# Reading an antibody interface on a DNA glycosylase

Target, a putative 3-methyladenine DNA glycosylase: MIIPREFFERDTLTVARELLGHMIVRRTNRGEARGIIVETEAYLGEKDDAAHSYKGKSERVRVQYGPAGMAYIYLIYGMYNCLNITSGPSGVPEVVLIRALEPISGLELMKERRRTDRVLQLCSGPGKLCMALDIGRDLYGADMCSDGPLFLEFGQPPAETAASKRIGIDYAPLCCEKLWRFTIPGNPYVSAPQRRTGQRRPDPELRTKQNL

Starting antibody Fv: VH: EVKLHQSGAELVNPGASVKISCKAPGYTYDEDAFEWVKQRPGHGLEWIGEILPDFDMTNYNEKFKDKATFTADTSSNTAYMQLSSLTSDDSAVYYCAKENFLYWGQGTTVTVSS VL: DIELTQSPSSMYASLGERVTITCKASQDIFFNLNWFQQKPGKSPKTLIYHADNLKDGVPSRFSGSGSGQDYSLIISSLEFEDMGIYYCLQIDETPKTFGGGTKLELK

The starting binder meets a strand-and-loop stretch of the target at Y77, M79 and Y80, a helical patch around G127, K128 and M131, and outlying residues including R137 and Q194. Binder residues are marked heavy or light, and unmarked residues belong to the target. Numbering is sequential along each chain, not by an antibody scheme.

All structures and changes in binding here are computed, not measured. Each mutant is made from, and compared with, the incumbent, the best design so far.

## Heavy CDR-H1 and CDR-H2

Could heavy F55L boost the binder's affinity for the target?

Result: No, it likely reduces binding sharply. Heavy F55, in CDR-H2, lies against Y80, G127, K128 and M131 and makes a backbone hydrogen bond to R114. With leucine, the complex cannot be modelled reliably. The broad, flat ring probably covers this patch in a way a branched side chain cannot.

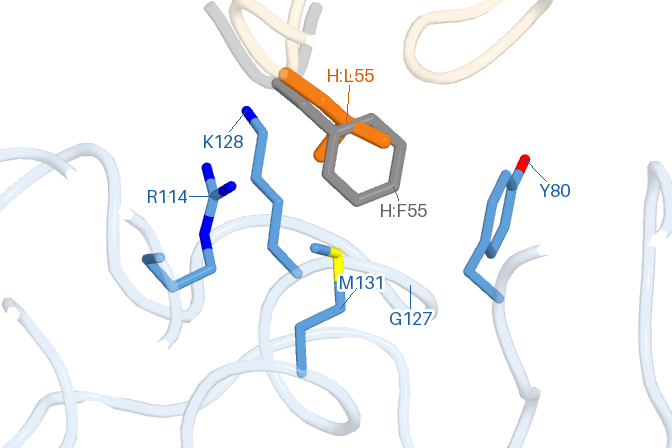
Heavy F55L beside Y80, R114, G127, K128 and M131, with the old side chain gray, the new one orange and target residues blue. The close-ups each come from a single predicted structure, whose polar contacts are dashed; the text goes by what most predictions agree on, which may be fewer bonds.

After heavy Y27T and Y29D, does the binder hold the target more or less tightly?

Result: Apparently neither; predicted binding is about unchanged. In CDR-H1, heavy Y27 has no stable contact, while threonine reaches R196. Heavy position 29 trades Q194 for a hydrogen bond to Y77. The binder shifts, gaining hydrogen bonds to the G78 backbone but losing one to T197, so gains and losses may cancel.

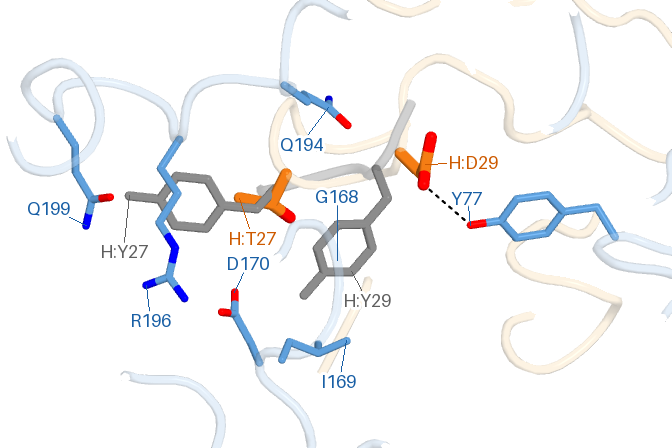
Heavy Y27T and Y29D, with target residues including Y77, Q194 and R196.

What does heavy E50I do to affinity for the target?

Result: It raises predicted affinity greatly, and this mutant becomes the incumbent. Heavy E50, in CDR-H2, touches only M79, whereas isoleucine meets both M79 and Y77. A hydrophobic side chain plausibly suits these neighbours better than a charge. As the binder resettles, heavy Y27 gains R195, heavy Y29 gains I167 and heavy A33 gains Y77.

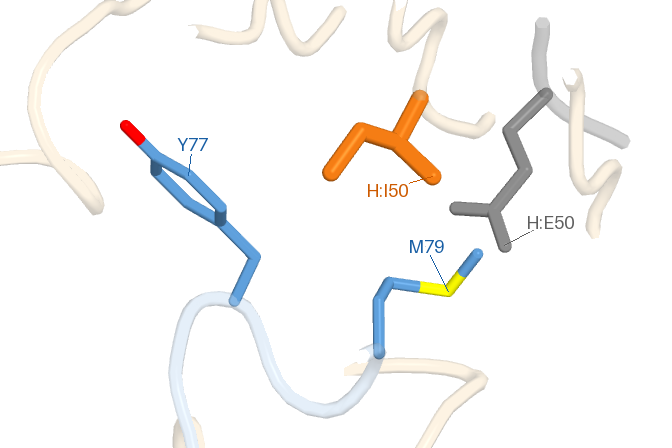
Heavy E50I beside Y77 and M79.

## The heavy loops around Y77 and Y80

Does combining heavy F55L and N100F make a better binder?

Result: No, a much worse one is predicted. Heavy F55 covers the Y80 patch and heavy N100, in CDR-H3, rests on Y77, but the mutant has no dependable docked structure. F55L does this by itself in the starting design, so little can be learned about N100F.

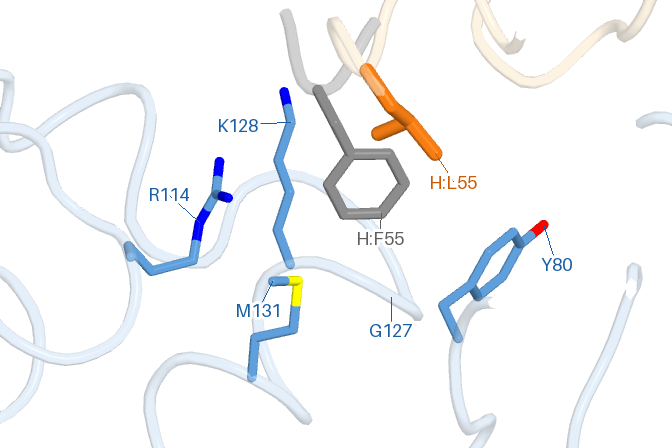
Heavy F55L with Y80, R114, G127, K128 and M131.

Are heavy M57L and N100F likely to strengthen binding?

Result: No, they probably weaken it greatly. Heavy M57, in CDR-H2, leans on M131, while leucine only grazes M131 and M79. Heavy F100 keeps Y77 and adds I76, but the binder moves and heavy Y27 loses R195. New light-chain contacts, including a salt bridge to K55, evidently do not compensate. Either substitution could be responsible.

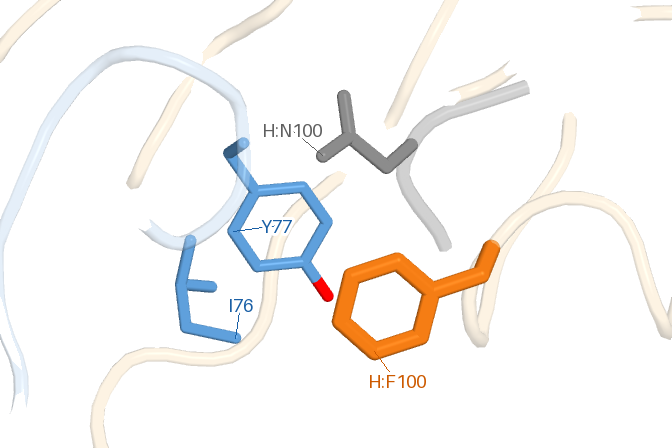
Heavy N100F beside I76 and Y77.

Could heavy E31V and P53Q boost affinity?

Result: No, they likely cut it severely. Heavy E31, in CDR-H1, contacts Y80 and G125 through G127 and hydrogen-bonds to the backbones of G127 and K128. Valine cannot make those side-chain bonds and touches only Y77 in a shifted complex. Heavy P53 has no regular partner, and glutamine merely brushes R196. Losing the glutamate network is the likelier cause, though it is not tested alone.

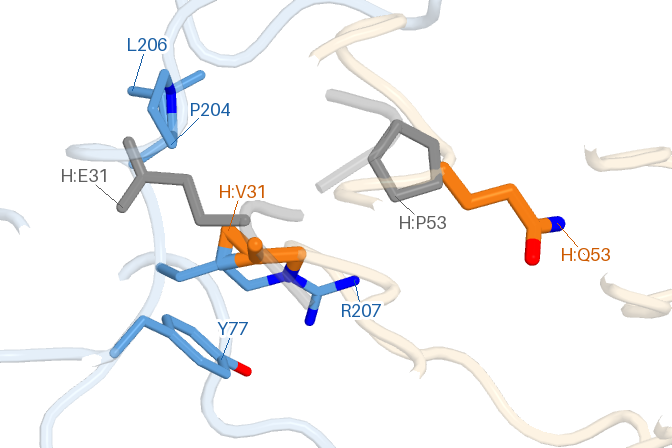
Heavy E31V and P53Q with Y77, P204, L206 and R207, the old binder overlaid on the new pose.

After heavy D32L, does the binder hold on more or less tightly?

Result: Less tightly, the prediction suggests. Heavy D32, in CDR-H1, only skims Y77, and leucine finds no lasting partner. The binder moves, and heavy Y27 and Y29 lose R195, I167 and G168. The small polar aspartate may help position the loop.

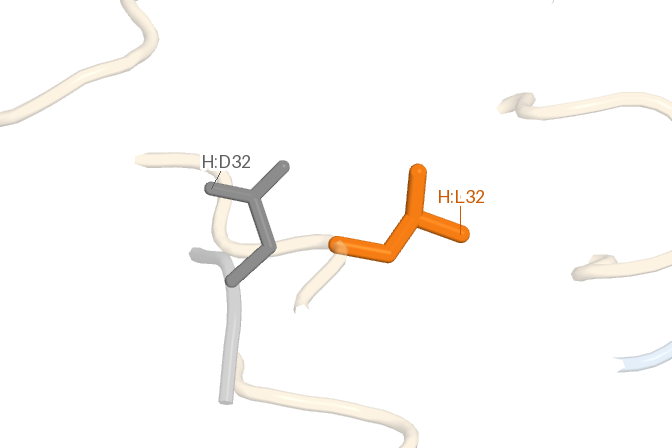
Heavy D32L, the old binder overlaid on the new pose, with no target residue close enough to draw.

What do heavy F101R and light I29Q do to affinity?

Result: They raise predicted affinity greatly, and both pass into the new incumbent. In CDR-H3, heavy F101 has no stable contact, while arginine lightly touches Y77 and G168. In CDR-L1, light I29 grazes R137 and glutamine loses that contact. Heavy N100 gains I76, and heavy Y29 loses I167. These small changes do not explain so large a gain, nor show which substitution earns it.

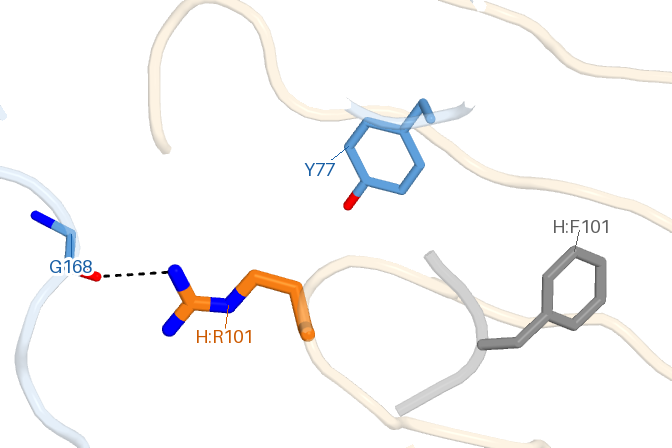
Heavy F101R near Y77 and G168, the old binder overlaid on the new pose.

Do heavy Y27K and L52F make a better binder?

Result: No, a far worse one is expected. Heavy Y27 now lies along Q194, R195 and R196. Lysine loses all three, perhaps repelled by the arginines, and the backbone bond from heavy T28 to R195 also goes. In CDR-H2, heavy L52 contacts M79 and Y80, while phenylalanine exchanges Y80 for Y77 as the binder shifts. The two effects cannot be separated.

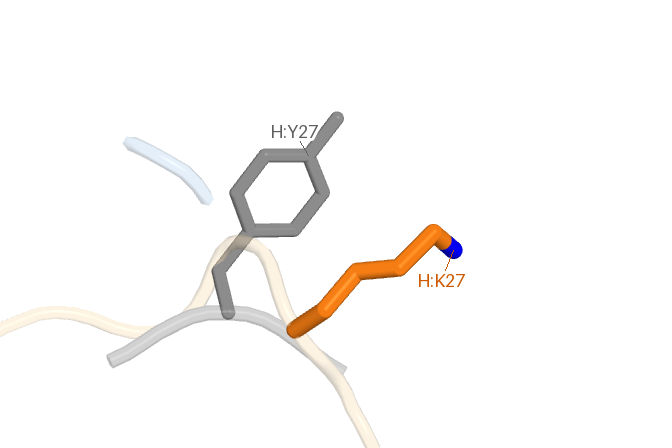
Heavy Y27K, the old binder overlaid on the new pose, with no target residue within drawing range.

Is heavy F55I likely to strengthen binding?

Result: No, it probably weakens it. The binder repositions, and isoleucine meets D203 and P204 instead of Y80, G127, K128 and M131. Heavy Y27 also loses Q194 and R196. With leucine and isoleucine both falling short, hydrophobicity alone seems unable to replace the ring.

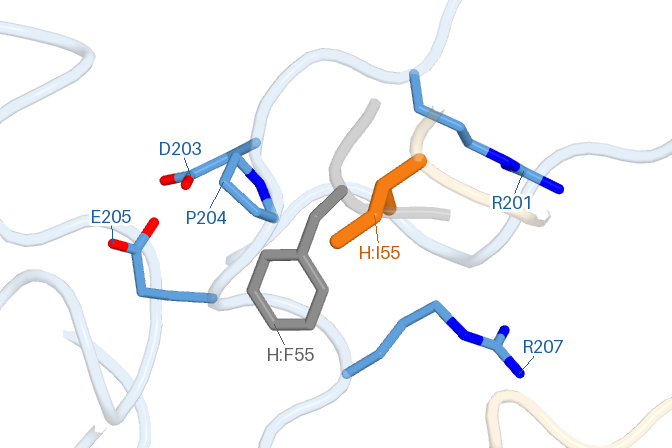
Heavy F55I near R201, D203, P204, E205 and R207, the old binder overlaid on the new pose.

Could heavy R101I boost affinity?

Result: No, it likely lowers it a great deal. Isoleucine loses the arginine's faint contacts with Y77 and G168. The heavy D32 hydrogen bond to Y77, the heavy D54 salt bridge to K128 and the heavy N100 contact with I76 also disappear. Arginine thus appears to matter, perhaps indirectly, though the contribution of light I29Q remains unknown.

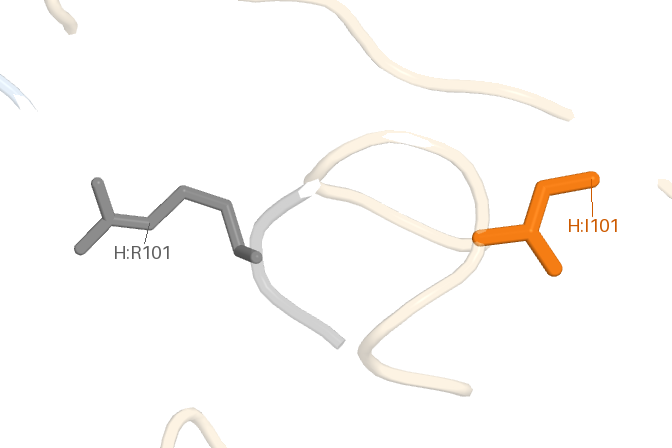
Heavy R101I, the old binder overlaid on the new pose, with no target residue near enough to show.

After heavy I50V, does the binder hold the target more or less tightly?

Result: Less tightly, as modelled. Valine, one carbon shorter, keeps M79 but no longer reaches Y77, even though heavy A33 and E99 gain bonds to that tyrosine. Glutamate also misses Y77, so spanning both target residues is probably isoleucine's advantage.

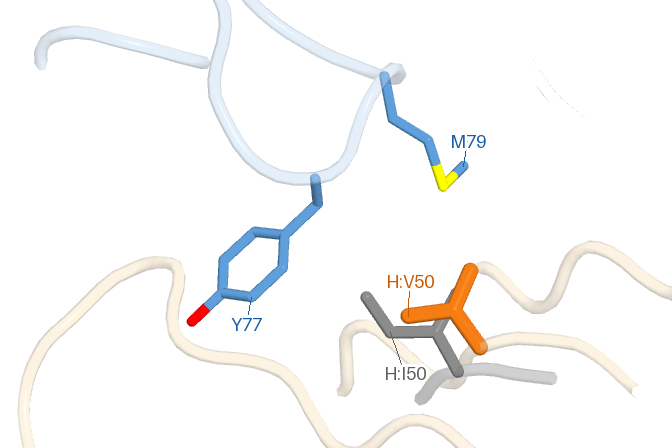
Heavy I50V beside Y77 and M79.

## Light CDR-L1 and the heavy-chain contacts

What does light F31S do to affinity?

Result: It leaves predicted affinity about unchanged. Light F31, in CDR-L1, rests against E59. Serine gives this up, while heavy E99 picks up Y77. A ring against a charged loop residue apparently contributes little.

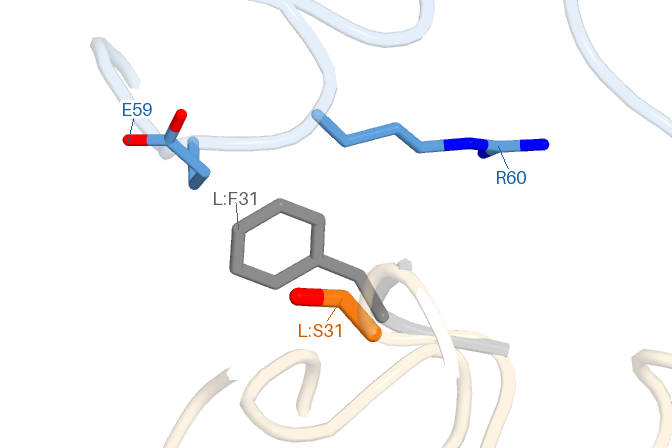
Light F31S near E59 and R60.

Do heavy D32A and light N32E make a better binder?

Result: No, the prediction is much worse. Alanine cannot keep the heavy D32 hydrogen bond to Y77. Light N32, in CDR-L1, skims L75 and R137, while glutamate just reaches R60. The binder shifts, breaking the heavy Y29 bond to D170 and the heavy D54 salt bridge to K128. The loss fits the D32L outcome, but the light substitution may share the blame.

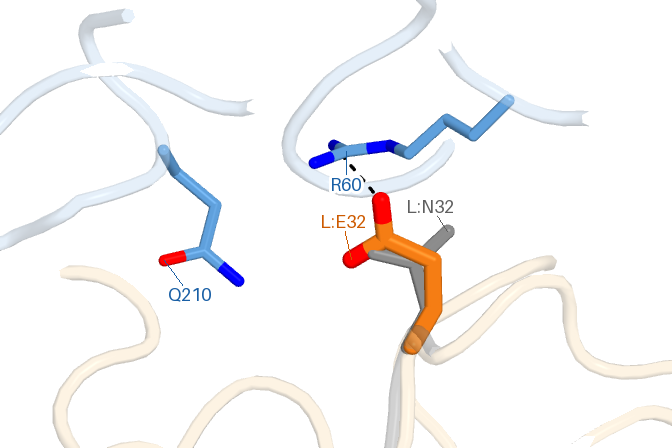
Light N32E near R60 and Q210, the old binder overlaid on the new pose.

Are heavy M57Y and light F30D likely to strengthen binding?

Result: No, they probably weaken it markedly. Heavy Y57 contacts M79 instead of M131. In CDR-L1, light F30 stacks against R137, and aspartate replaces this with a salt bridge, yet the pair still loses ground. Heavy N100 loses I76, and light K96 loses its bond to the Y77 backbone. Both heavy M57 replacements loosen contact with M131, but neither is tested alone.

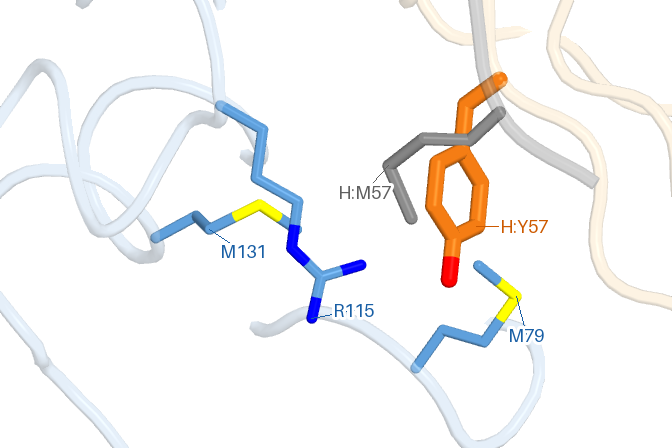
Heavy M57Y with M79, R115 and M131.

Could heavy N59D boost affinity?

Result: No, binding likely stays level, and the incumbent stands. At this CDR-H2 position, asparagine and aspartate both lie against M79. Their similar shape seems to matter more than the added charge.

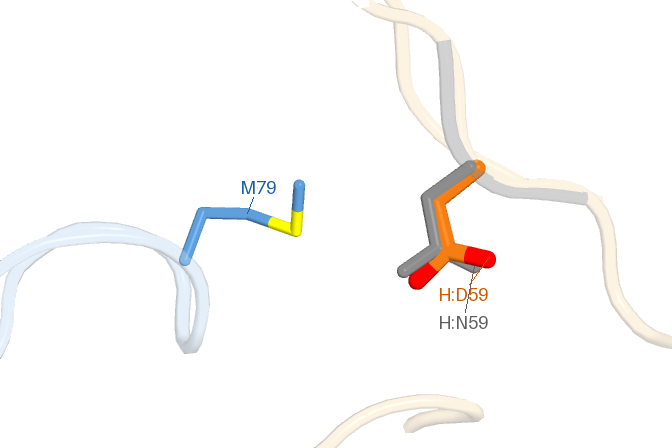
Heavy N59D beside M79.

## What the target asks of a binder

The best design carries heavy E50I, heavy F101R and light I29Q. It is predicted to bind far better than the start, with a confidently modelled interface.

Its sequence: VH: EVKLHQSGAELVNPGASVKISCKAPGYTYDEDAFEWVKQRPGHGLEWIGIILPDFDMTNYNEKFKDKATFTADTSSNTAYMQLSSLTSDDSAVYYCAKENRLYWGQGTTVTVSS VL: DIELTQSPSSMYASLGERVTITCKASQDQFFNLNWFQQKPGKSPKTLIYHADNLKDGVPSRFSGSGSGQDYSLIISSLEFEDMGIYYCLQIDETPKTFGGGTKLELK

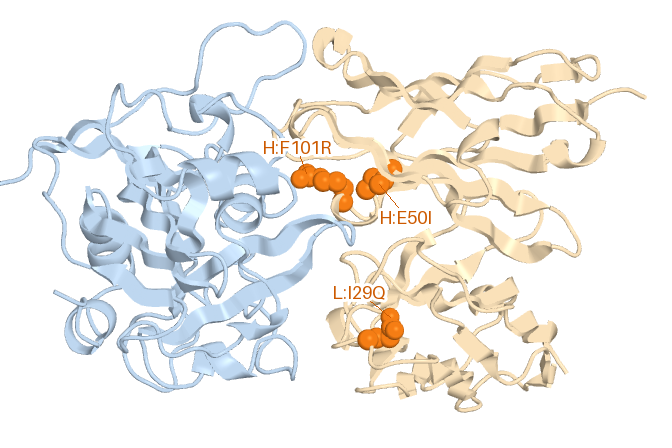
The whole final complex, target pale blue and binder pale orange, with side chains that differ from the start as orange spheres.

The predictions favor an interface centred on Y77, M79 and Y80. Heavy position 50 needs a hydrophobic side chain long enough to span Y77 and M79, as isoleucine does. Heavy position 55 needs its aromatic ring over Y80, G127, K128 and M131. Arginine is preferred at heavy 101, and aspartate at heavy 32, where it hydrogen-bonds to Y77.

With less certainty, because their substitutions come in pairs, the predictions favor keeping heavy E31 against the G127 and K128 backbones, heavy M57 on M131, and heavy Y27 along Q194 to R196. Salt bridges from heavy D54 to K128, light D92 to R137 and light D56 to K55 are also present, though not tested directly. Light 31 tolerates serine, and heavy 59 tolerates aspartate.

The predictions argue against branched aliphatic side chains at heavy 32, 55 and 101, and against a shorter or acidic one at heavy 50. A new contact or salt bridge is no reason by itself to keep a substitution, since several mutants gain one and are still predicted to bind worse.